# Fitting a nanobody to a barstar-like protein

The starting design is a nanobody with no reliably predicted way of sitting on its target, a barstar (barnase inhibitor) domain-containing protein from Burkholderiaceae. All structures and binding effects here are a prediction model's presumably sensible guesses, and none has been measured.

Target, possibly one domain of the protein: MDTSRAFTFVPDVGEFSADDALVARVGGEIQTPRQLFELLYQLLTLPGYFGFNWDALFDCLRDFHWVSQRKVVIVHEDFPALPPPEMKIYLEMLGDAVMDWKGEEPHCLEAVFDEDDRARVEALMTGG

Starting nanobody: QVQLQESGGGLVQPGGSLRLSCAASGFDKRQLASGWVRQAPGEGREWVSAISKFNYETYYADSVKGRFTIARDNVKNTLYLLMDSLKSDDTAVYYCARSFGLRPSIVEEYNYWGQGTQVTVSS

Backbone model:
Amino acid sequence: MDTSRAFTFVPDVGEFSADDALVARVGGEIQTPRQLFELLYQLLTLPGYFGFNWDALFDCLRDFHWVSQRKVVIVHEDFPALPPPEMKIYLEMLGDAVMDWKGEEPHCLEAVFDEDDRARVEALMTGG
Amino acid sequence: QVQLQESGGGLVQPGGSLRLSCAASGFDKRQLASGWVRQAPGEGREWVSAISKFNYETYYADSVKGRFTIARDNVKNTLYLLMDSLKSDDTAVYYCARSFGLRPSIVEEYNYWGQGTQVTVSS
């Protein structure tokens, strides 16, 4: 996967903002997938049927029927401290969701990381 | 366009084992589950097993739990069904299929299908 096509890397995530978007700022000490799912459930106001697993998260990130804004942005203020196999799944799932939205669809998704995290993202995506 | 091709079927005695394979070509990012569905002579299609895309969770119909194992090789783009302790009731054409939905046991949610491979369990 081409990480520069899937993800947006910025010099300072703390200064990142987007007008007319639902912005989910992922921060704090995320150490487990469950913590990440619970945070995103709140930040993205995921539906009550959300199943708290990777496949369910992908389905929600490709849907957004409950979101009024066209643009949805997930900003990673802190790089999640998930075990590497889980972090790889998260990045793969997130990248697929970002790249699957087409220009004529009702929504779009952007995933933002700090430029300082680029090397970690690329390492996880290319070799495992 | 995804194309699916099953192999590994055949004639086996009760209690025997078989391994089915499903080679896939092509790709659809919307796919969420890979599964096996079977059809016995004169009957409707019966969902057998599935494995999810990102969670790698495996699902089995009650009739096959403990006897069948689904596995996926992402390098070879191949889905497997390892069948042990086979019974005459397992006789069917086995189809490999792909689903876009989160409900892996719902046959109507499967979007791509192979041609099937015959499994016959008889003494």

Residues are numbered sequentially along each chain. Every substitution is in the nanobody, and each mutant is built from and compared with the incumbent, the best design so far.

## Phe54→Arg

Q: Phe54, in the CDR2 loop, has no dependable contacts to lose. What does arginine do here?

A: Predicted affinity decreases, so the starting design stays. Neither version docks convincingly, leaving no contacts to explain the difference.

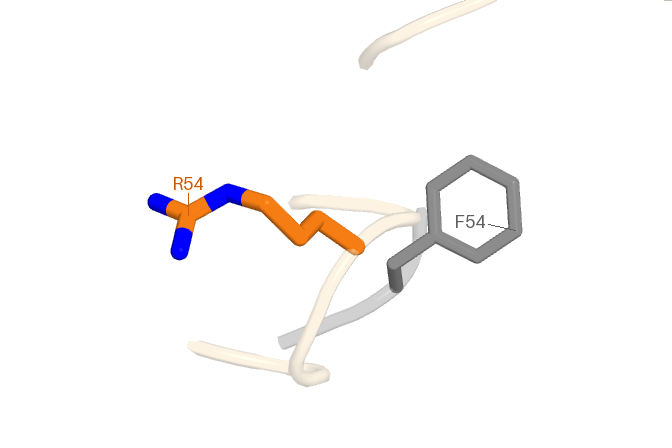
Phe54→Arg, with the old binder overlaid on the new pose, the old side chain gray and the new orange; target residues, blue elsewhere, are too distant to draw. Each close-up shows one of several predicted models, with close polar atoms joined by dashes; the discussion ignores those that don't recur across predictions.

## Lys29→Arg

Q: Lys29, in CDR1, also has no established partner. Does exchanging one positive side chain for another matter?

A: Predicted binding is much stronger, and this mutant becomes the incumbent. A definite pose emerges, with Arg29 against the target's helical residues Asp96, Met99 and Asp100, forming a salt bridge to Asp96. Arginine's broad, flat tip probably combines packing and charge pairing better than lysine's small amine.

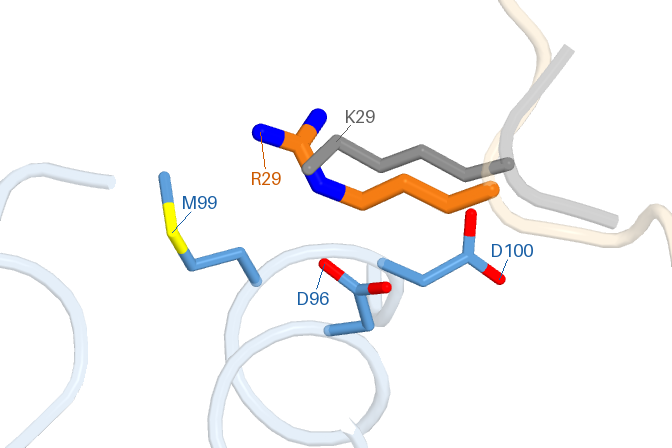
Lys29→Arg beside target Asp96, Met99 and Asp100.

## Glu57→Phe

Q: Glu57, in CDR2, makes no consistent target contact. How does an aromatic ring fare there?

A: It is predicted to be very harmful and is dropped. The pose becomes uncertain, which the old contacts do not explain.

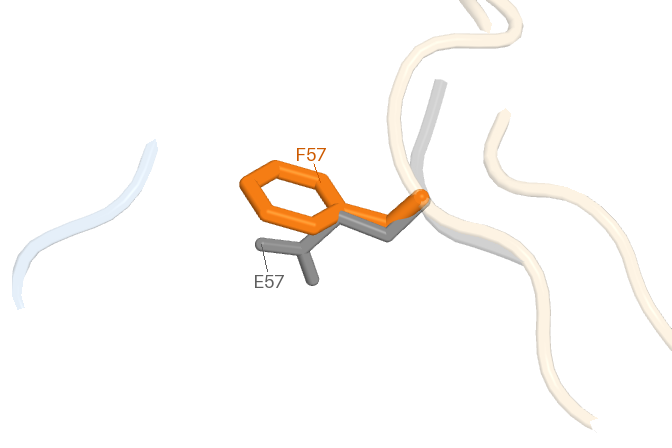
Glu57→Phe overlaid on the earlier pose, with no target residue in range.

## Arg29→Phe, Arg30→Asn and Ser52→His

Q: Arg29 pairs with target Asp96, Arg30 grazes target Phe58 and Asp100, and Ser52 hydrogen-bonds to target Asp55. What if all three change?

A: Predicted affinity decreases sharply, and the incumbent stands. No clear pose survives. Losing the salt bridge is a plausible cause, though the three effects cannot be separated.

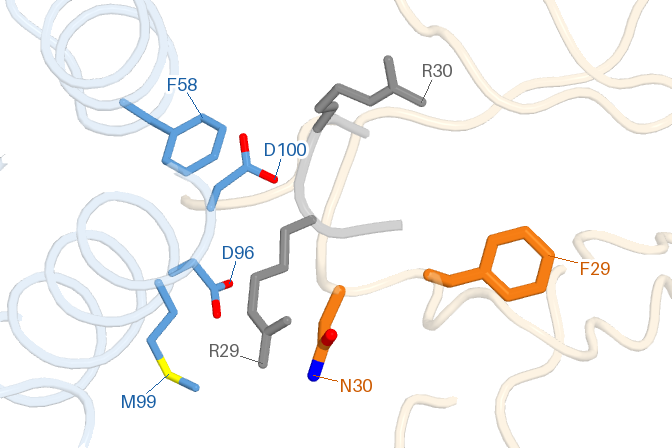
Arg29→Phe and Arg30→Asn on the earlier pose, with target Phe58, Asp96, Met99 and Asp100.

## Arg29→Ser, Ser52→Asp and Phe54→Ile

Q: Phe54 now nestles against target Trp54, Asp55, Phe58, Ile89 and Met93. What comes of replacing it along with salt-bridging Arg29 and hydrogen-bonding Ser52?

A: The combination is computed to be highly unfavorable and is discarded. Docking becomes unreliable. Besides removing the arginine and the ring, it puts an acid near target Asp55, which may repel it.

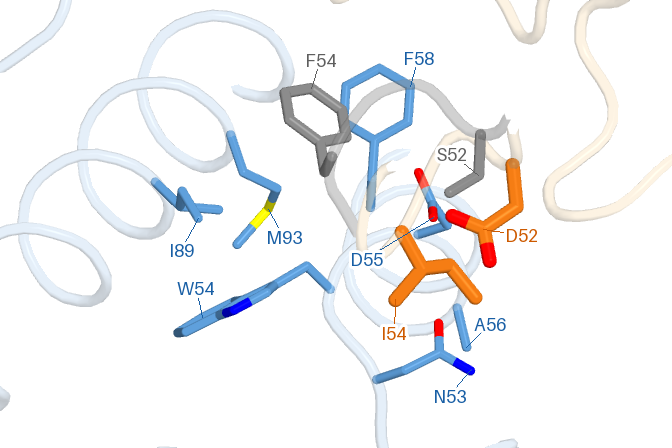
Phe54→Ile and Ser52→Asp on the earlier pose, near target Trp54, Asp55, Phe58 and Met93.

## Arg29→Lys, Ser52→Ala and Phe54→Leu

Q: What about gentler substitutions at the same salt bridge, hydrogen bond and aromatic contact?

A: Predicted binding is again far weaker, so none is kept. The pose is lost. Since arginine in place of Lys29 first established it, that reversal alone could be responsible.

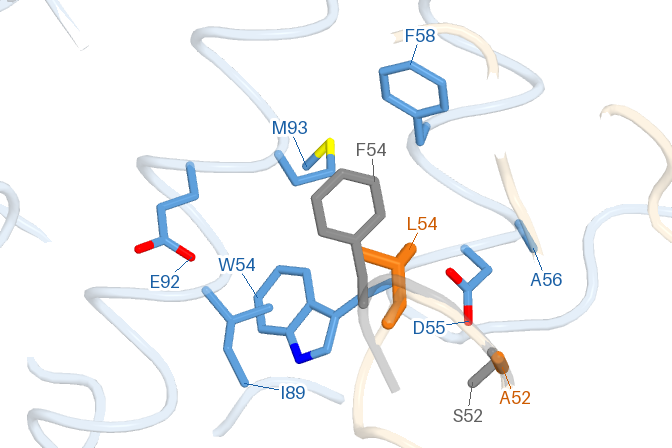
Phe54→Leu and Ser52→Ala on the earlier pose, near target Trp54, Asp55, Phe58 and Met93.

## Arg29→Asn and Asn55→Thr

Q: The nanobody's Asn55 touches and hydrogen-bonds to target Asn53, Trp54 and Asp55, while Arg29 holds target Asp96. Can other polar residues serve?

A: The pair is predicted to weaken binding greatly and is set aside. The nanobody has no settled placement, perhaps because two anchors are disturbed together.

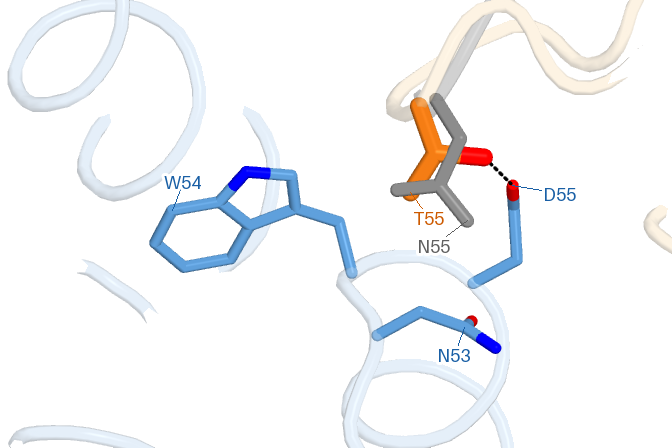
Asn55→Thr with target Asn53, Trp54 and Asp55.

## Gln31→Ile

Q: Gln31, in CDR1, has no lasting contact with the target. What does a branched hydrophobic residue change?

A: Predicted affinity increases, and Ile31 joins Arg29 in the incumbent. Isoleucine finds no regular partner either, so the benefit may be indirect, perhaps through loop shape.

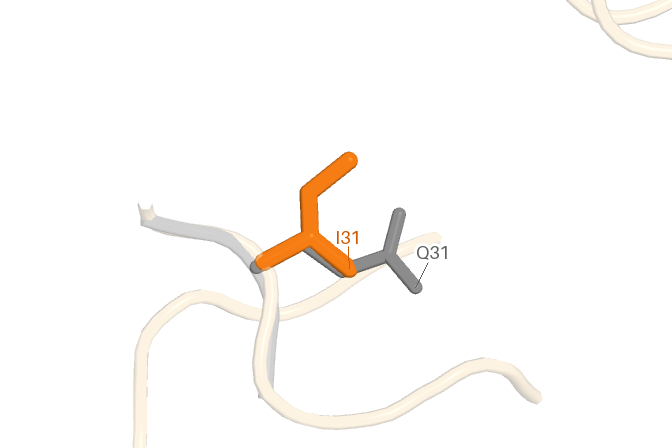
Gln31→Ile, with no target residue near enough to show.

## Glu57→Phe alongside Ile31

Q: Glu57 still lacks a steady target partner. How does phenylalanine do in this background?

A: It is computed to be strongly unfavorable, and Glu57 stays. Once more the pose dissolves without an explanation in the contacts.

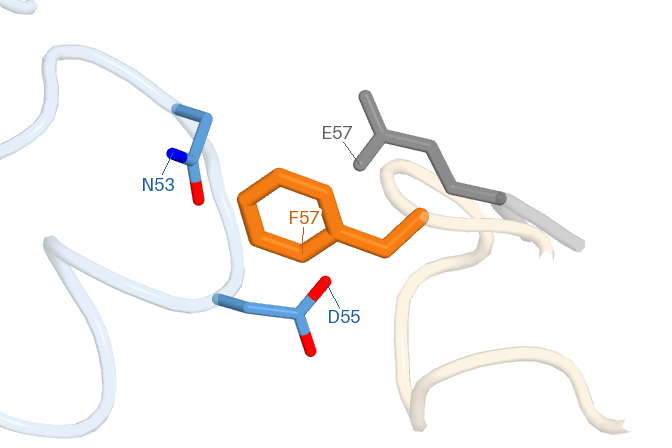
Glu57→Phe with target Asn53 and Asp55.

## Ser52→His and Leu102→Gln

Q: Ser52 bonds to target Asp55, and Leu102, in CDR3, rests on target Asp55, Ala56 and Asp59. What if the first grows and the second turns polar?

A: Predicted affinity decreases steeply, leaving the incumbent in place. No trustworthy pose remains. Histidine may crowd the site, glutamine may pack poorly, or both.

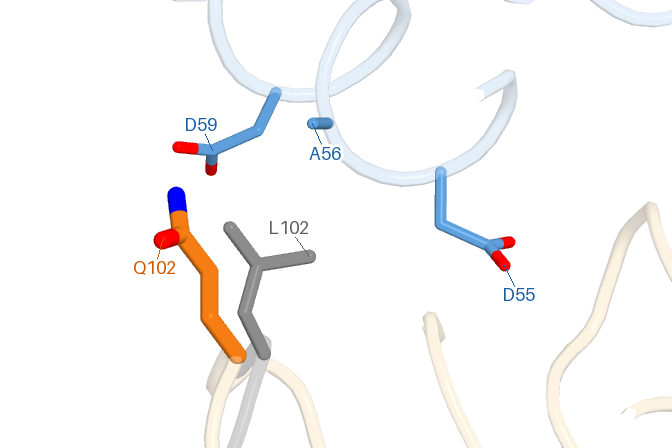
Leu102→Gln on the earlier pose, with target Asp55, Ala56 and Asp59.

## Asn55→Leu

Q: The nanobody's Asn55 hydrogen-bonds to the backbone of target Trp54 and Asp55. Can similarly sized leucine take over?

A: Leucine is predicted to be severely harmful and is rejected. The docking becomes uncertain, probably because a hydrocarbon side chain cannot make those bonds.

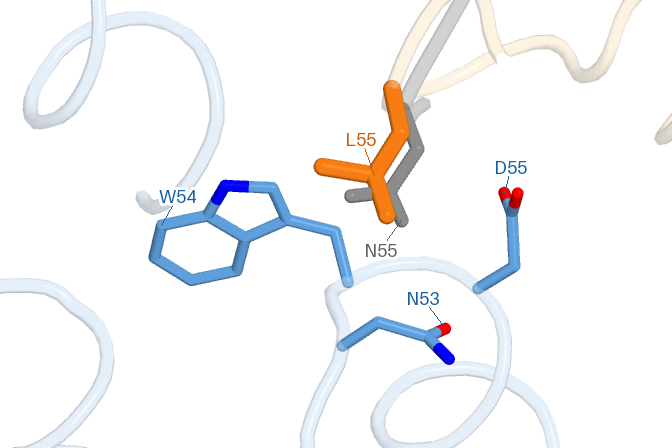
Asn55→Leu beside target Asn53, Trp54 and Asp55.

## Arg30→Lys and Leu102→Ile

Q: Arg30 brushes target Phe58 and Asp100, while Leu102 covers target Asp55, Ala56 and Asp59. How do close chemical relatives compare?

A: Predicted binding is weaker, and neither is retained. Lys30 keeps the light contacts and also skims target Arg62, but Ile102 holds only target Asp59. Isoleucine's earlier branch may fit this helix less well, although its effect is not isolated.

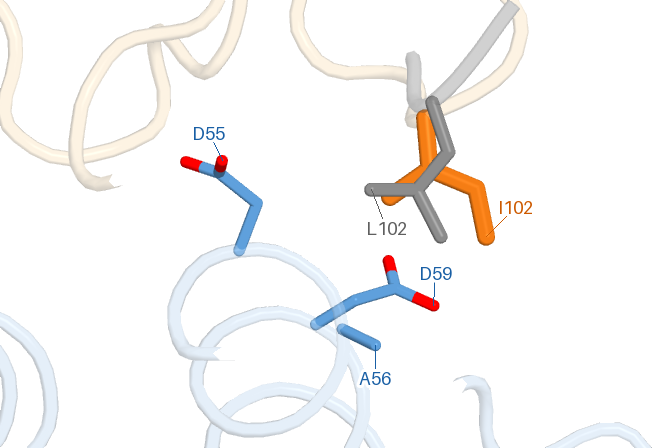
Leu102→Ile with target Asp55, Ala56 and Asp59.

## Ser52→Thr

Q: Ser52 offers its hydroxyl to target Asp55. What does an added methyl group do?

A: It is predicted to be harmless but brings no clear gain, so serine stays. Thr52 makes the same hydrogen bond, suggesting that the hydroxyl is what counts.

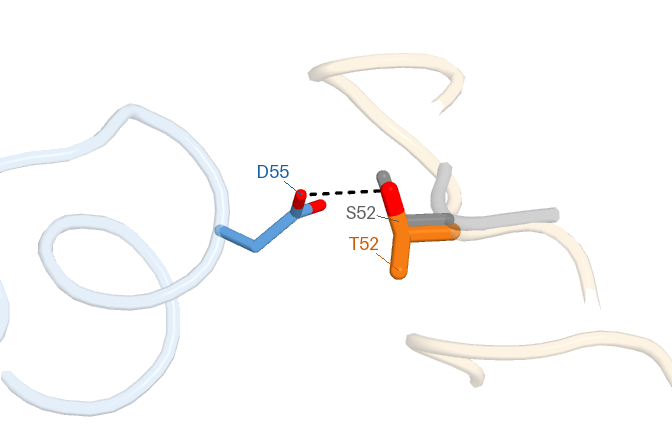
Ser52→Thr next to target Asp55.

## Ser34→Met, Phe54→Tyr and Glu57→Phe

Q: Ser34 and Glu57 have no stable target contacts, while Phe54 lies against target Trp54, Asp55, Phe58 and Met93. How do these substitutions fare together?

A: They are predicted to strengthen binding, and all three enter the incumbent. Tyr54 keeps the ring's contacts, reaches target Ile89 and hydrogen-bonds to target Asp96. Phe57 leans on target Asn53, while Met34 finds no consistent partner.

Tyrosine's hydroxyl plausibly suits a hydrophobic patch with an acidic rim, but no single substitution can take the credit. Phe57 was twice predicted to be very harmful alone, so its effect appears to depend on context.

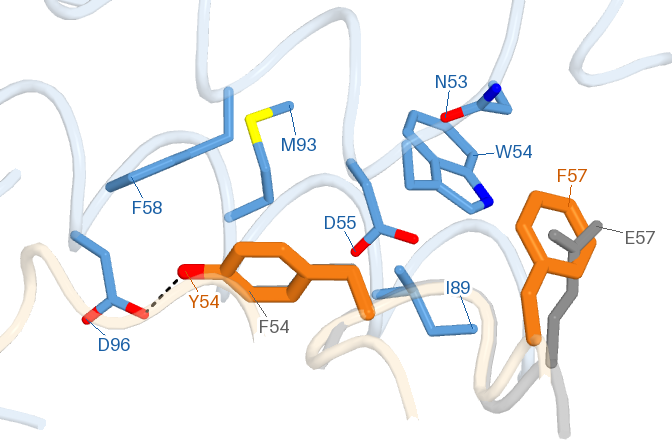
Phe54→Tyr and Glu57→Phe among target residues including Asn53, Trp54, Phe58 and Asp96.

## Arg30→Asn

Q: Arg30 only skims target Phe58, Arg62 and Asp100. What happens with a shorter, neutral residue?

A: Predicted affinity decreases greatly, and arginine remains. Asn30 just reaches target Arg62 and Asp100, and the nanobody shifts position. Arginine's length or charge may help orient it on this acidic surface.

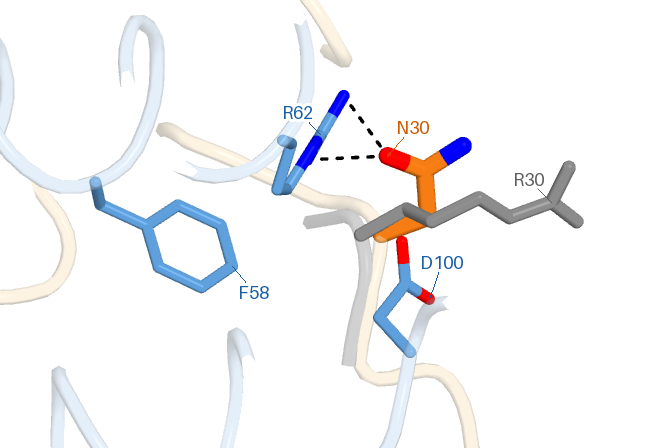
Arg30→Asn with target Phe58, Arg62 and Asp100.

## Pro104→Tyr

Q: Pro104, in CDR3, does not regularly touch the target. Does a large aromatic residue make a difference?

A: Predicted binding is essentially unchanged, and proline is kept. Tyr104 grazes target Asp55 while the nanobody's Leu102 loses target Ala56, so gain and loss may cancel.

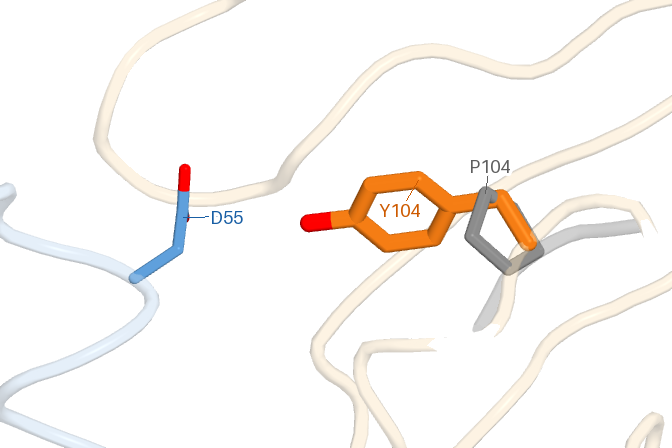
Pro104→Tyr near target Asp55.

## Ser52→Thr and Asn55→Asp

Q: Ser52 bonds to target Asp55, and the nanobody's Asn55 to the backbone of target Trp54 and Asp55. What do threonine and an acid bring?

A: The pair is predicted to be helpful, and both are carried forward. These bonds persist, although the nanobody's Asp55 now sits near the like-charged target Asp55, and its Lys53 loses a backbone bond to that target residue.

The contacts do not readily explain the gain. Threonine alone made little difference earlier, which hints that aspartate contributes, perhaps as a better hydrogen-bond acceptor for backbone NH groups.

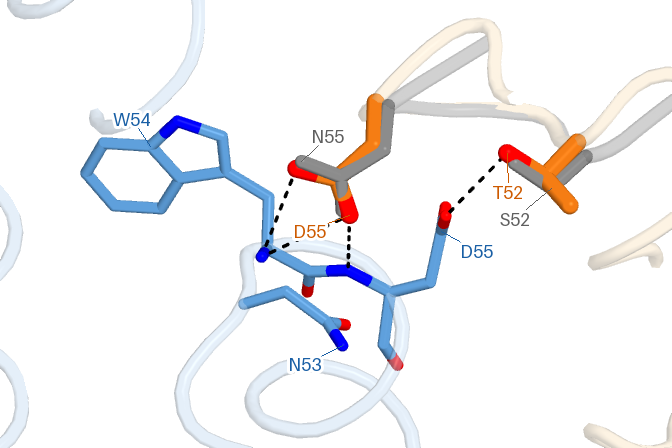
Asn55→Asp and Ser52→Thr with target Asn53, Trp54 and Asp55.

## Asp55→Ser

Q: The nanobody's Asp55 fits against target Asn53, Trp54 and Asp55, close to a like charge. How does small, neutral serine compare?

A: It is computed to be unfavorable, so aspartate stays. Ser55 hydrogen-bonds to target Asp55 and the Trp54 backbone, and the nanobody's Lys53 regains its bond. However, position 55 loses its packing and its bond to the backbone of target Asp55, which apparently outweighs relieving the repulsion.

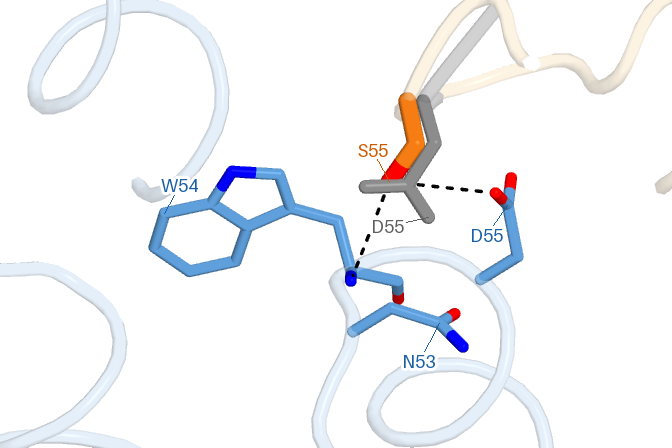
Asp55→Ser beside target Asn53, Trp54 and Asp55.

## What this target wants

The best design carries Lys29→Arg, Gln31→Ile, Ser34→Met, Ser52→Thr, Phe54→Tyr, Asn55→Asp and Glu57→Phe. Its predicted binding is far stronger than the starting design's, and its interface is modelled with confidence.

Its sequence: QVQLQESGGGLVQPGGSLRLSCAASGFDRRILAMGWVRQAPGEGREWVSAITKYDYFTYYADSVKGRFTIARDNVKNTLYLLMDSLKSDDTAVYYCARSFGLRPSIVEEYNYWGQGTQVTVSS

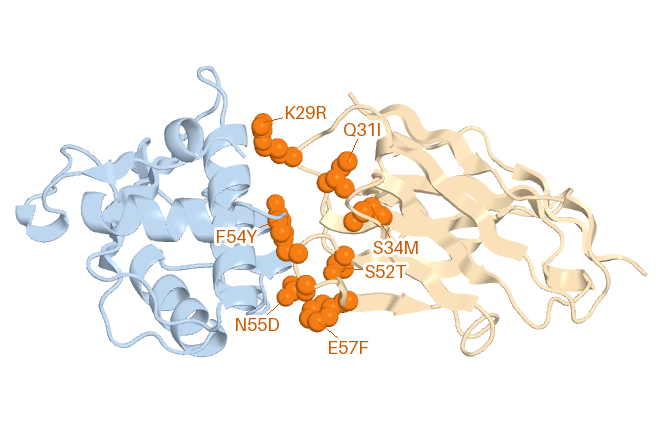
The final complex, with the target pale blue, the nanobody pale orange and the substituted side chains as orange spheres.

In CDR1, the predictions favor arginine at 29 to pair with target Asp96, and arginine at 30 despite its light contacts. Ile31 is favored without steadily touching the target. The nanobody's Leu102 and its untested Leu32 cover the target helix bearing Asp55 and Asp59.

In CDR2, they favor a small hydroxyl side chain at 52 for target Asp55, and an aromatic ring at 54 against target Trp54, Phe58 and Met93, with tyrosine also reaching Asp96. Position 55 does best with aspartate or asparagine, which both pack and bond to the target's backbone.

The predictions argue against lysine at 29, asparagine at 30, arginine at 54, and leucine or serine at 55. Histidine at 52 and replacements for Leu102 look risky, though they appear only in combinations. Phenylalanine at 57 is best avoided on its own, and is favored only as part of the set with Met34 and Tyr54.